A phenylalanine on one helix of a Streptomyces acetylxylan esterase offered its aromatic ring to a nanobody, at a site that also took in arginines, a histidine and several nonpolar side chains. A script made substitutions in this 112-residue binder, and each mutant was compared with the reference, the best design up to that point. All structures and binding outcomes were computer predictions, and none was measured.

Target sequence: THPPHPHTTRRQHTRAAGAAAAAKPHDAVDAERVAVLGGSQGGGLALAVAGLRDDVAATVADVPFLCHYRRASQITDAGPYAEIARWLSGHRFRIEEAMETLSYFDGVNFAARASAPAWFSVGLMDRVCPSSTVFAAYHRYAGPAEIEVFPYNGHEGGAEYDLPRKLGALRGVFGA

Starting nanobody: EVQLVESGGGLVQAGGSLRLSCVASGITLSNNLLAWYRQPPGNERDWVATIVEDITHYADSVKGRFTVSRDNAKNTLYLQMNSLEPEDTATYYCWDDDYDIWGQGTLVTVSS

Residues are numbered sequentially along each chain, not by an antibody scheme. At the start, the binder's CDR1 loop reached the target's Arg71 and Phe135, CDR2 lay over Phe135 and His139, and CDR3 met Arg71 and the loop bearing Leu124 and Arg127. The framework residues Tyr37 and Trp47 hydrogen-bonded to the target's backbone at Pro151 and Tyr152.

The first mutant changed aspartate 97 to asparagine in CDR3. The aspartate had formed a salt bridge with the target's Arg127, a backbone hydrogen bond to the same residue, and a hydrogen bond to Ser131. As a result of the substitution, predicted affinity increased, and the mutant became the reference. Asn97 gave up the salt bridge, kept the hydrogen bonds and added one to the backbone of the target's Leu124. An amide can donate a hydrogen bond where a carboxylate cannot, which probably outweighed the loss of the charge.

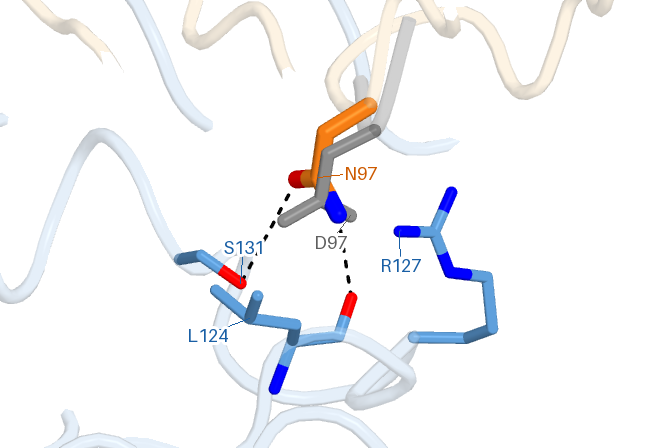
Aspartate 97 to asparagine near Leu124, Arg127 and Ser131, with the old side chain gray, the new one orange and target residues blue. Dashes in these pictures mark polar contacts in a single prediction; the discussion ignores those that don't recur across predictions.

Next came aspartate 98 to asparagine with tyrosine 99 to arginine. Asp98 had made a salt bridge to the target's Arg71 and a hydrogen bond to Ser132, and both binder residues rested against Ile75. The substitutions reduced predicted affinity for the target. The mutant could not be placed with confidence. Removing a negative charge and adding a positive one near Arg71 may have been unfavorable, though neither change was isolated.

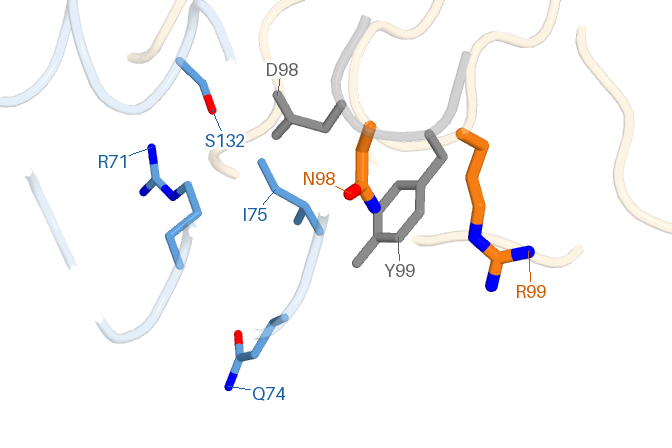
Aspartate 98 to asparagine and tyrosine 99 to arginine, with the target's Arg71, Gln74, Ile75 and Ser132.

Aspartate 98 to leucine was then tried alone, again replacing the partner of the target's Arg71, Ile75 and Ser132. With leucine present, the binder's predicted hold loosened greatly, and no reliable pose emerged. Leucine resembles aspartate in shape but can form neither a salt bridge nor a side-chain hydrogen bond, so those polar interactions were probably what the position needed.

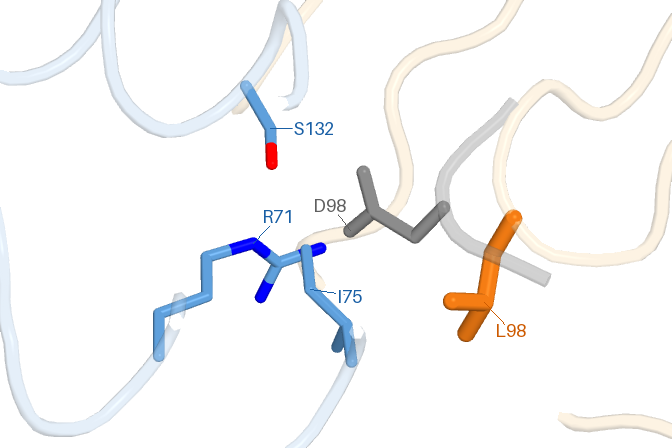
Aspartate 98 to leucine beside the target's Arg71, Ile75 and Ser132.

In CDR2, glutamate 53 to arginine was paired with histidine 57 to valine. Glu53 had hydrogen-bonded to the target's His139, while His57 lay against Phe135, Ile147 and Val149. When both were made, predicted binding went down sharply. The binder's position became uncertain, and the charge reversal, the loss of the ring or both could have been responsible.

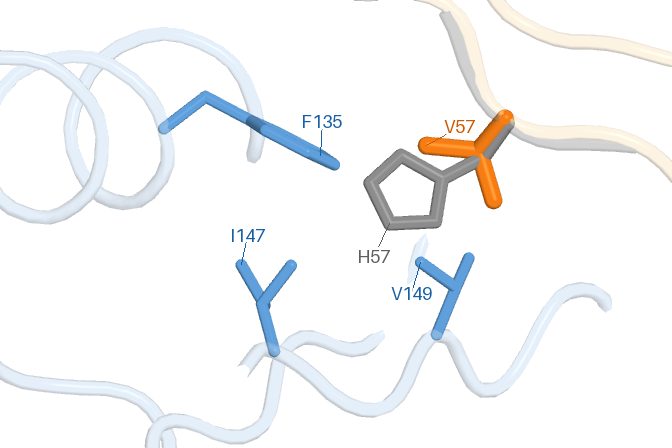
Histidine 57 to valine, overlaid on the reference pose, with the target's Phe135, Ile147 and Val149.

Another mutant combined asparagine 32 to aspartate in CDR1 with threonine 50 to isoleucine in CDR2. Asn32 had hydrogen-bonded to the target's Arg71, and Thr50 only grazed Leu124. The pair proved a heavy loser in predicted binding. An acid near an arginine and a nonpolar group near a leucine both looked reasonable, and without a dependable pose the contacts offered no explanation.

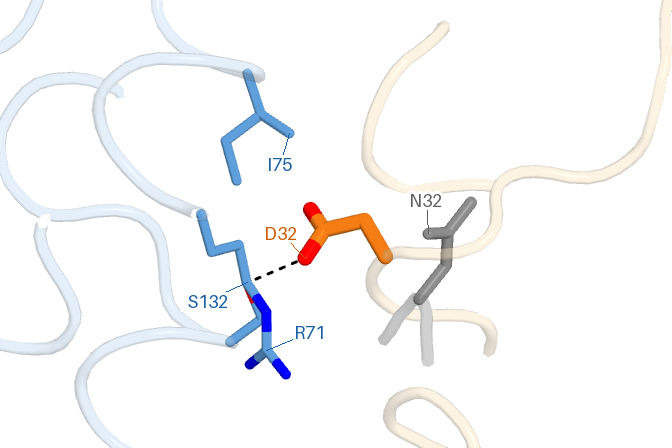
Asparagine 32 to aspartate, with the target's Arg71, Ile75 and Ser132.

Tyrosine 99 to threonine and aspartate 100 to glycine followed in CDR3. The tyrosine had leaned on the target's Ile75, and the aspartate had brushed Arg127. As a result of these substitutions, computed affinity decreased. Neither new residue kept a consistent contact with the target. The smaller side chains presumably fell short of it, and glycine may also have made the loop more flexible.

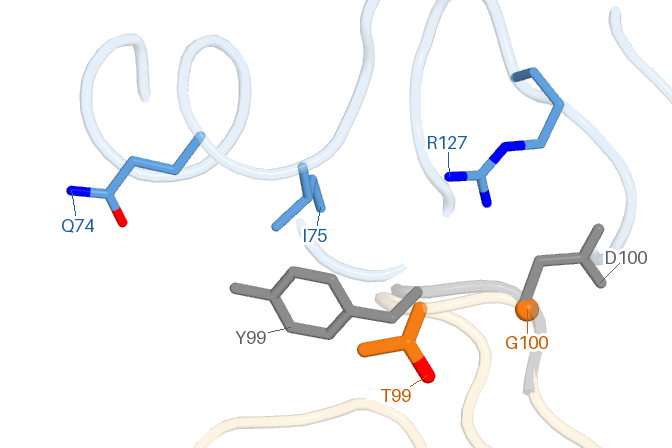
Tyrosine 99 to threonine and aspartate 100 to glycine, with the target's Gln74, Ile75 and Arg127.

Glutamate 53 to glutamine and histidine 57 to aspartate revisited the CDR2 contacts with the target's His139 and with Phe135, Ile147 and Val149, respectively. The substitutions greatly reduced predicted affinity, leaving no trustworthy pose. A carboxylate is a poor match for a nonpolar patch, but the loss of Glu53 could equally have been the cause.

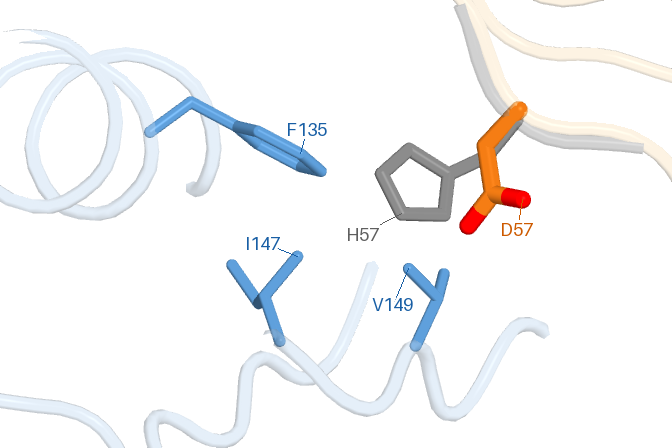
Histidine 57 to aspartate, overlaid on the reference pose, with the target's Phe135, Ile147 and Val149.

Leucine 33 to isoleucine altered a CDR1 residue that had nestled against the target's Ser131, Ser132 and Phe135. With isoleucine present, the predicted hold loosened greatly, and the binder had no well-defined placement. The two residues are isomers, but isoleucine branches closer to the backbone. The result suggested that this spot demanded a particular shape as well as nonpolar character.

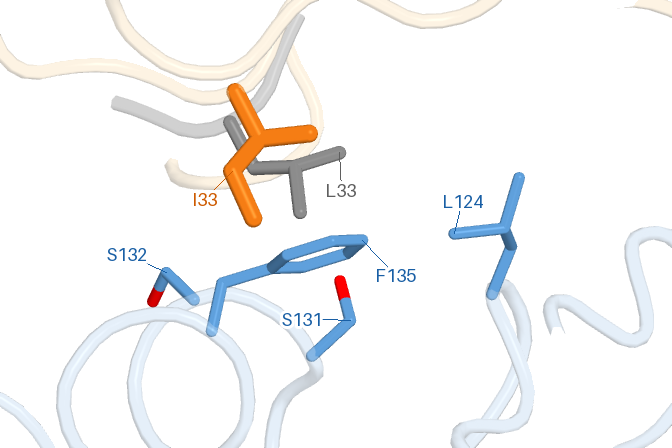
Leucine 33 to isoleucine among the target's Leu124, Ser131, Ser132 and Phe135.

Threonine 50 to isoleucine returned, now with histidine 57 to serine. The threonine had scarcely reached the target's Leu124, whereas the histidine covered Phe135, Ile147 and Val149. When both were made, predicted binding went up, and this mutant became the reference. Ile50 packed against Leu124 and Phe135, while Ser57 retained just a glancing contact with Val149. Better nonpolar packing at position 50 was the likely gain, though it was not isolated. In hindsight, Asp32 became the stronger suspect in the earlier mutant containing Ile50.

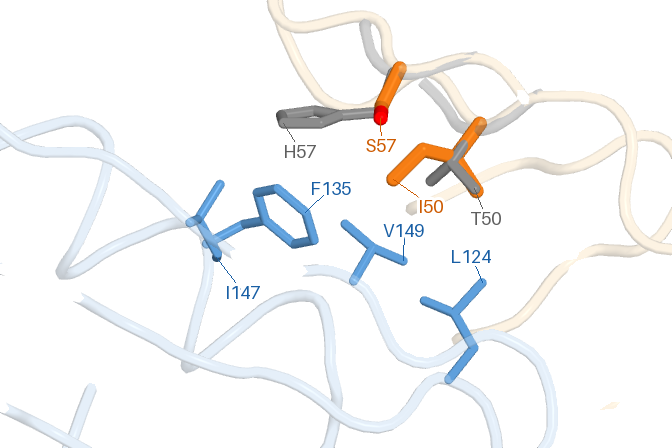
Threonine 50 to isoleucine and histidine 57 to serine, with the target's Leu124, Phe135, Ile147 and Val149.

Aspartate 98 to isoleucine was then joined by aspartate 100 to threonine. In the new reference, Asp100 formed a salt bridge with the target's Arg127, and Asp98 still engaged Arg71, Ile75 and Ser132. The pair was a clear loser, with far weaker predicted binding and no confident placement. Both arginines were deprived of acidic partners, although the leucine mutant suggested that losing Asp98 could have sufficed.

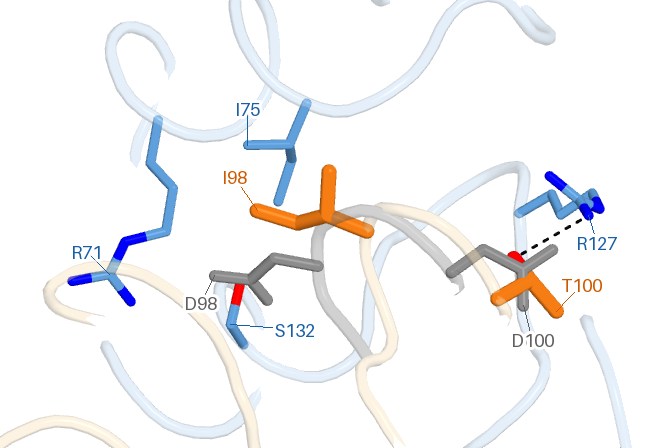
Aspartate 98 to isoleucine and aspartate 100 to threonine, with the target's Arg71, Ile75, Arg127 and Ser132.

Glutamate 53 to glutamine was next combined with asparagine 97 to glycine. Glu53 had both lain against and hydrogen-bonded to the target's His139, and Asn97 had bonded to the backbone of Leu124. As a result, predicted affinity decreased steeply, and the pose was unresolved. Glycine removed the amide entirely, but the neutralized glutamate may also have contributed.

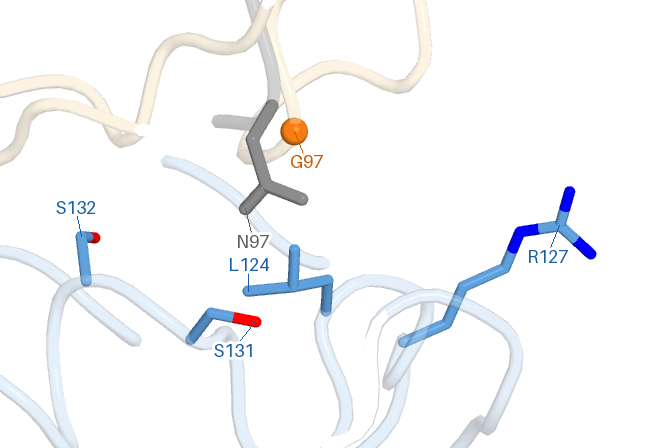
Asparagine 97 to glycine near the target's Leu124, Arg127, Ser131 and Ser132.

Asparagine 31 to tryptophan and serine 57 to glutamine replaced binder residues in faint contact with the target's Arg71 and Val149, respectively. The substitutions were about neutral for predicted affinity, and the reference was retained. Trp31 still only skimmed Arg71, while Gln57 reached far enough to pack against Val149. Both positions apparently had room for a larger side chain, with no net benefit from these choices.

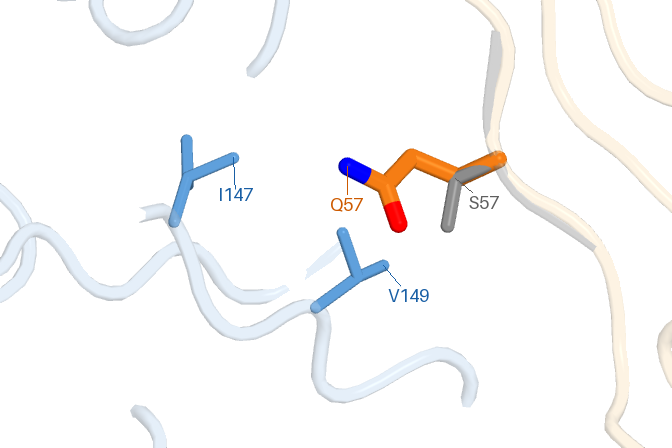
Serine 57 to glutamine, with the reference overlaid on the mutant's pose, beside the target's Ile147 and Val149.

The following mutant changed isoleucine 50 to methionine and tyrosine 99 to histidine. Ile50 had contacted the target's Leu124 and Phe135, and Tyr99 had contacted Ile75. With these substitutions present, the predicted hold stayed much the same, so they were not carried forward. Met50 kept Phe135 and traded Leu124 for Val149, while His99 made only light contact with Ile75. The patch facing position 50 seemed to accept more than one nonpolar shape.

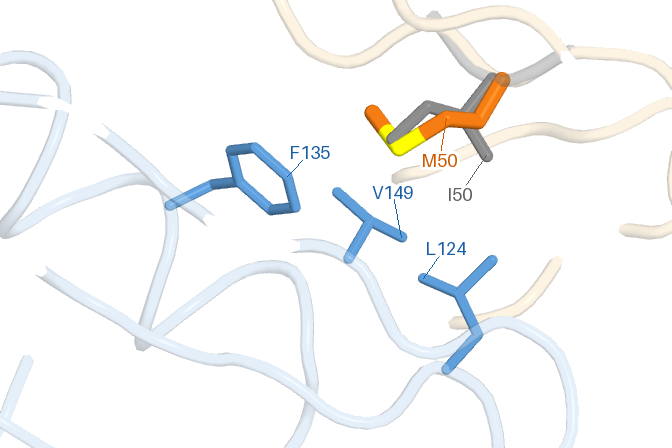
Isoleucine 50 to methionine among the target's Leu124, Phe135 and Val149.

Asparagine 97 to isoleucine, made alone, replaced the amide bonded to the backbone of the target's Leu124. When it was made, predicted binding went down sharply. Ile97 packed against Leu124, but the hydrogen bond vanished, and the binder also lost the packing of Trp95 on Leu124 and of Tyr37 on Met125. A branched, nonpolar side chain probably both left the backbone without a partner and disturbed the neighboring fit.

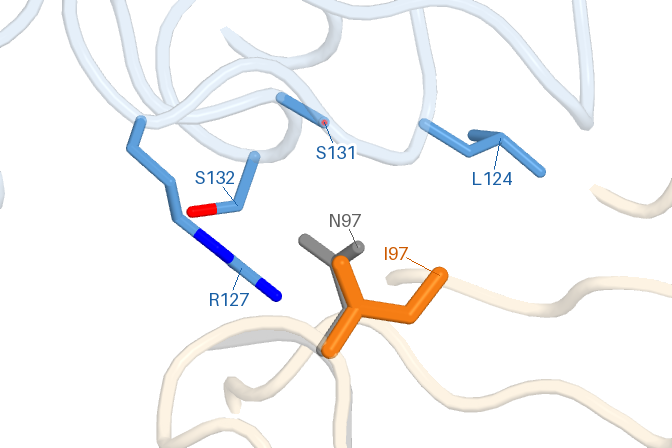
Asparagine 97 to isoleucine near the target's Leu124, Arg127, Ser131 and Ser132.

Asparagine 97 to phenylalanine and aspartate 98 to glutamine altered the adjacent residues that had engaged the target's Leu124 backbone and its Arg71, Ile75 and Ser132. This combination lost heavily in predicted binding and gave no credible pose. Either change might have been enough, since one put a bulky ring in a polar position and the other removed the charge facing Arg71.

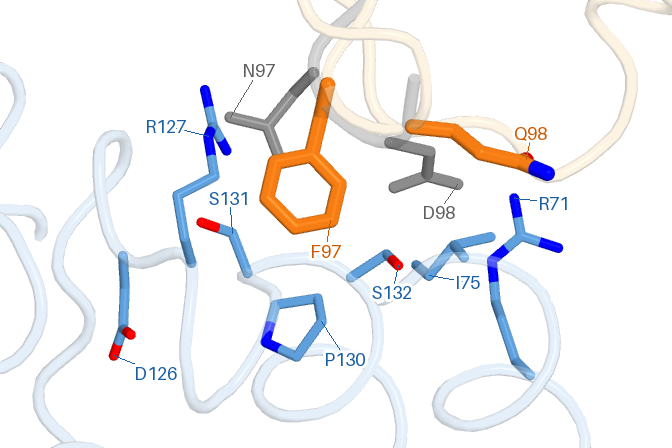
Asparagine 97 to phenylalanine and aspartate 98 to glutamine, overlaid on the reference pose, with target residues including Arg71, Arg127, Ser131 and Ser132.

In CDR2, isoleucine 55 to serine was paired with serine 57 to histidine. Ile55 had rested on the target's Phe135, Tyr138 and His139, and Ser57 had just reached Val149. As a result of the substitutions, predicted affinity increased, and the mutant became the reference. Ser55 lay against His139 and hydrogen-bonded to it, while the restored His57 packed against Phe135 and Val149. A polar partner for the target's histidine and a ring over its nonpolar patch may both have helped, but their effects were not separated.

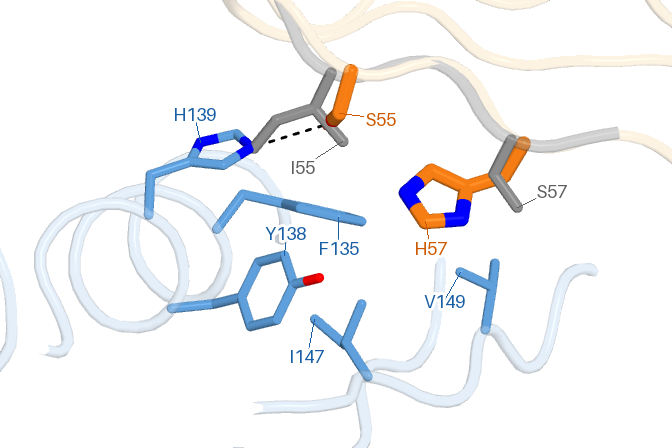
Isoleucine 55 to serine and serine 57 to histidine, with the target's Phe135, Tyr138, His139, Ile147 and Val149.

Asparagine 31 to isoleucine was then tried with aspartate 98 to isoleucine. Asn31 had hydrogen-bonded through its backbone to the target's Arg71, and Asp98 had maintained its contacts with Arg71, Ile75 and Ser132. The substitutions greatly reduced predicted affinity, and no convincing pose remained. Because position 31 had earlier tolerated tryptophan, the loss of Asp98 was the likelier cause.

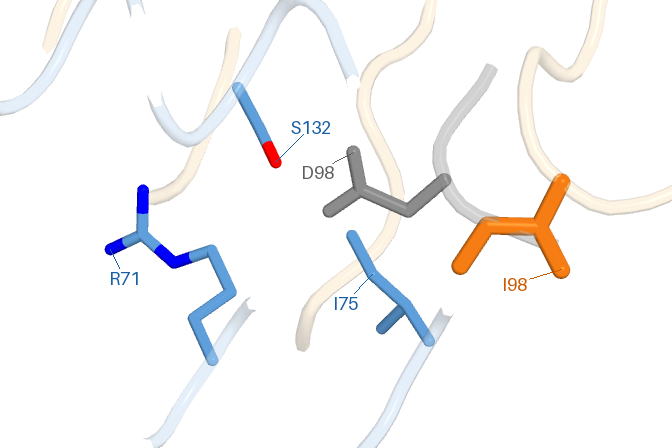
Aspartate 98 to isoleucine beside the target's Arg71, Ile75 and Ser132.

The best design overall was therefore the reference carrying threonine 50 to isoleucine, isoleucine 55 to serine and aspartate 97 to asparagine, with position 57 back at histidine. Its interface was modelled with confidence, and its predicted binding was far better than that of the starting nanobody.

Final nanobody: EVQLVESGGGLVQAGGSLRLSCVASGITLSNNLLAWYRQPPGNERDWVAIIVEDSTHYADSVKGRFTVSRDNAKNTLYLQMNSLEPEDTATYYCWDNDYDIWGQGTLVTVSS

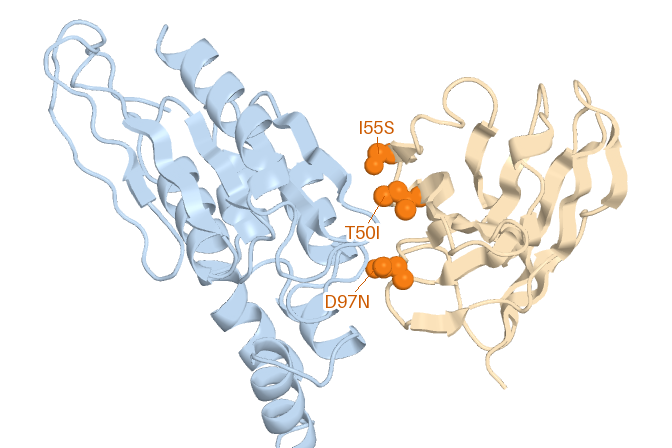
The final complex, with the target pale blue, the binder pale orange and the side chains that differ from the start as orange spheres.

The predictions favored a nonpolar center with precisely matched polar residues around it. Over the target's Leu124, Phe135 and Val149, the binder did best with leucine at 33, isoleucine or methionine at 50 and histidine at 57, although position 57 also tolerated serine and glutamine. Tyr37, Trp47, Val52 and Trp95 added packing but were never varied. Around this center, the favored arrangement placed Asp98 against the target's Arg71 and Ser132, Asn97 against the Leu124 backbone, and Glu53 and Ser55 against His139. Support for that last pair, for the binder's Asn32 by Arg71, for its Tyr99 on Ile75 and for its Asp100 by Arg127 came only from combined substitutions.

The predictions argued most consistently against replacing Asp98, and also against isoleucine at 33, a nonpolar side chain at 97 and shrinking positions 99 and 100 together. Charge pairing alone was an unreliable guide: the target's Arg71 appeared to need its acidic partner, whereas position 97, beside Arg127, was better served by a neutral amide.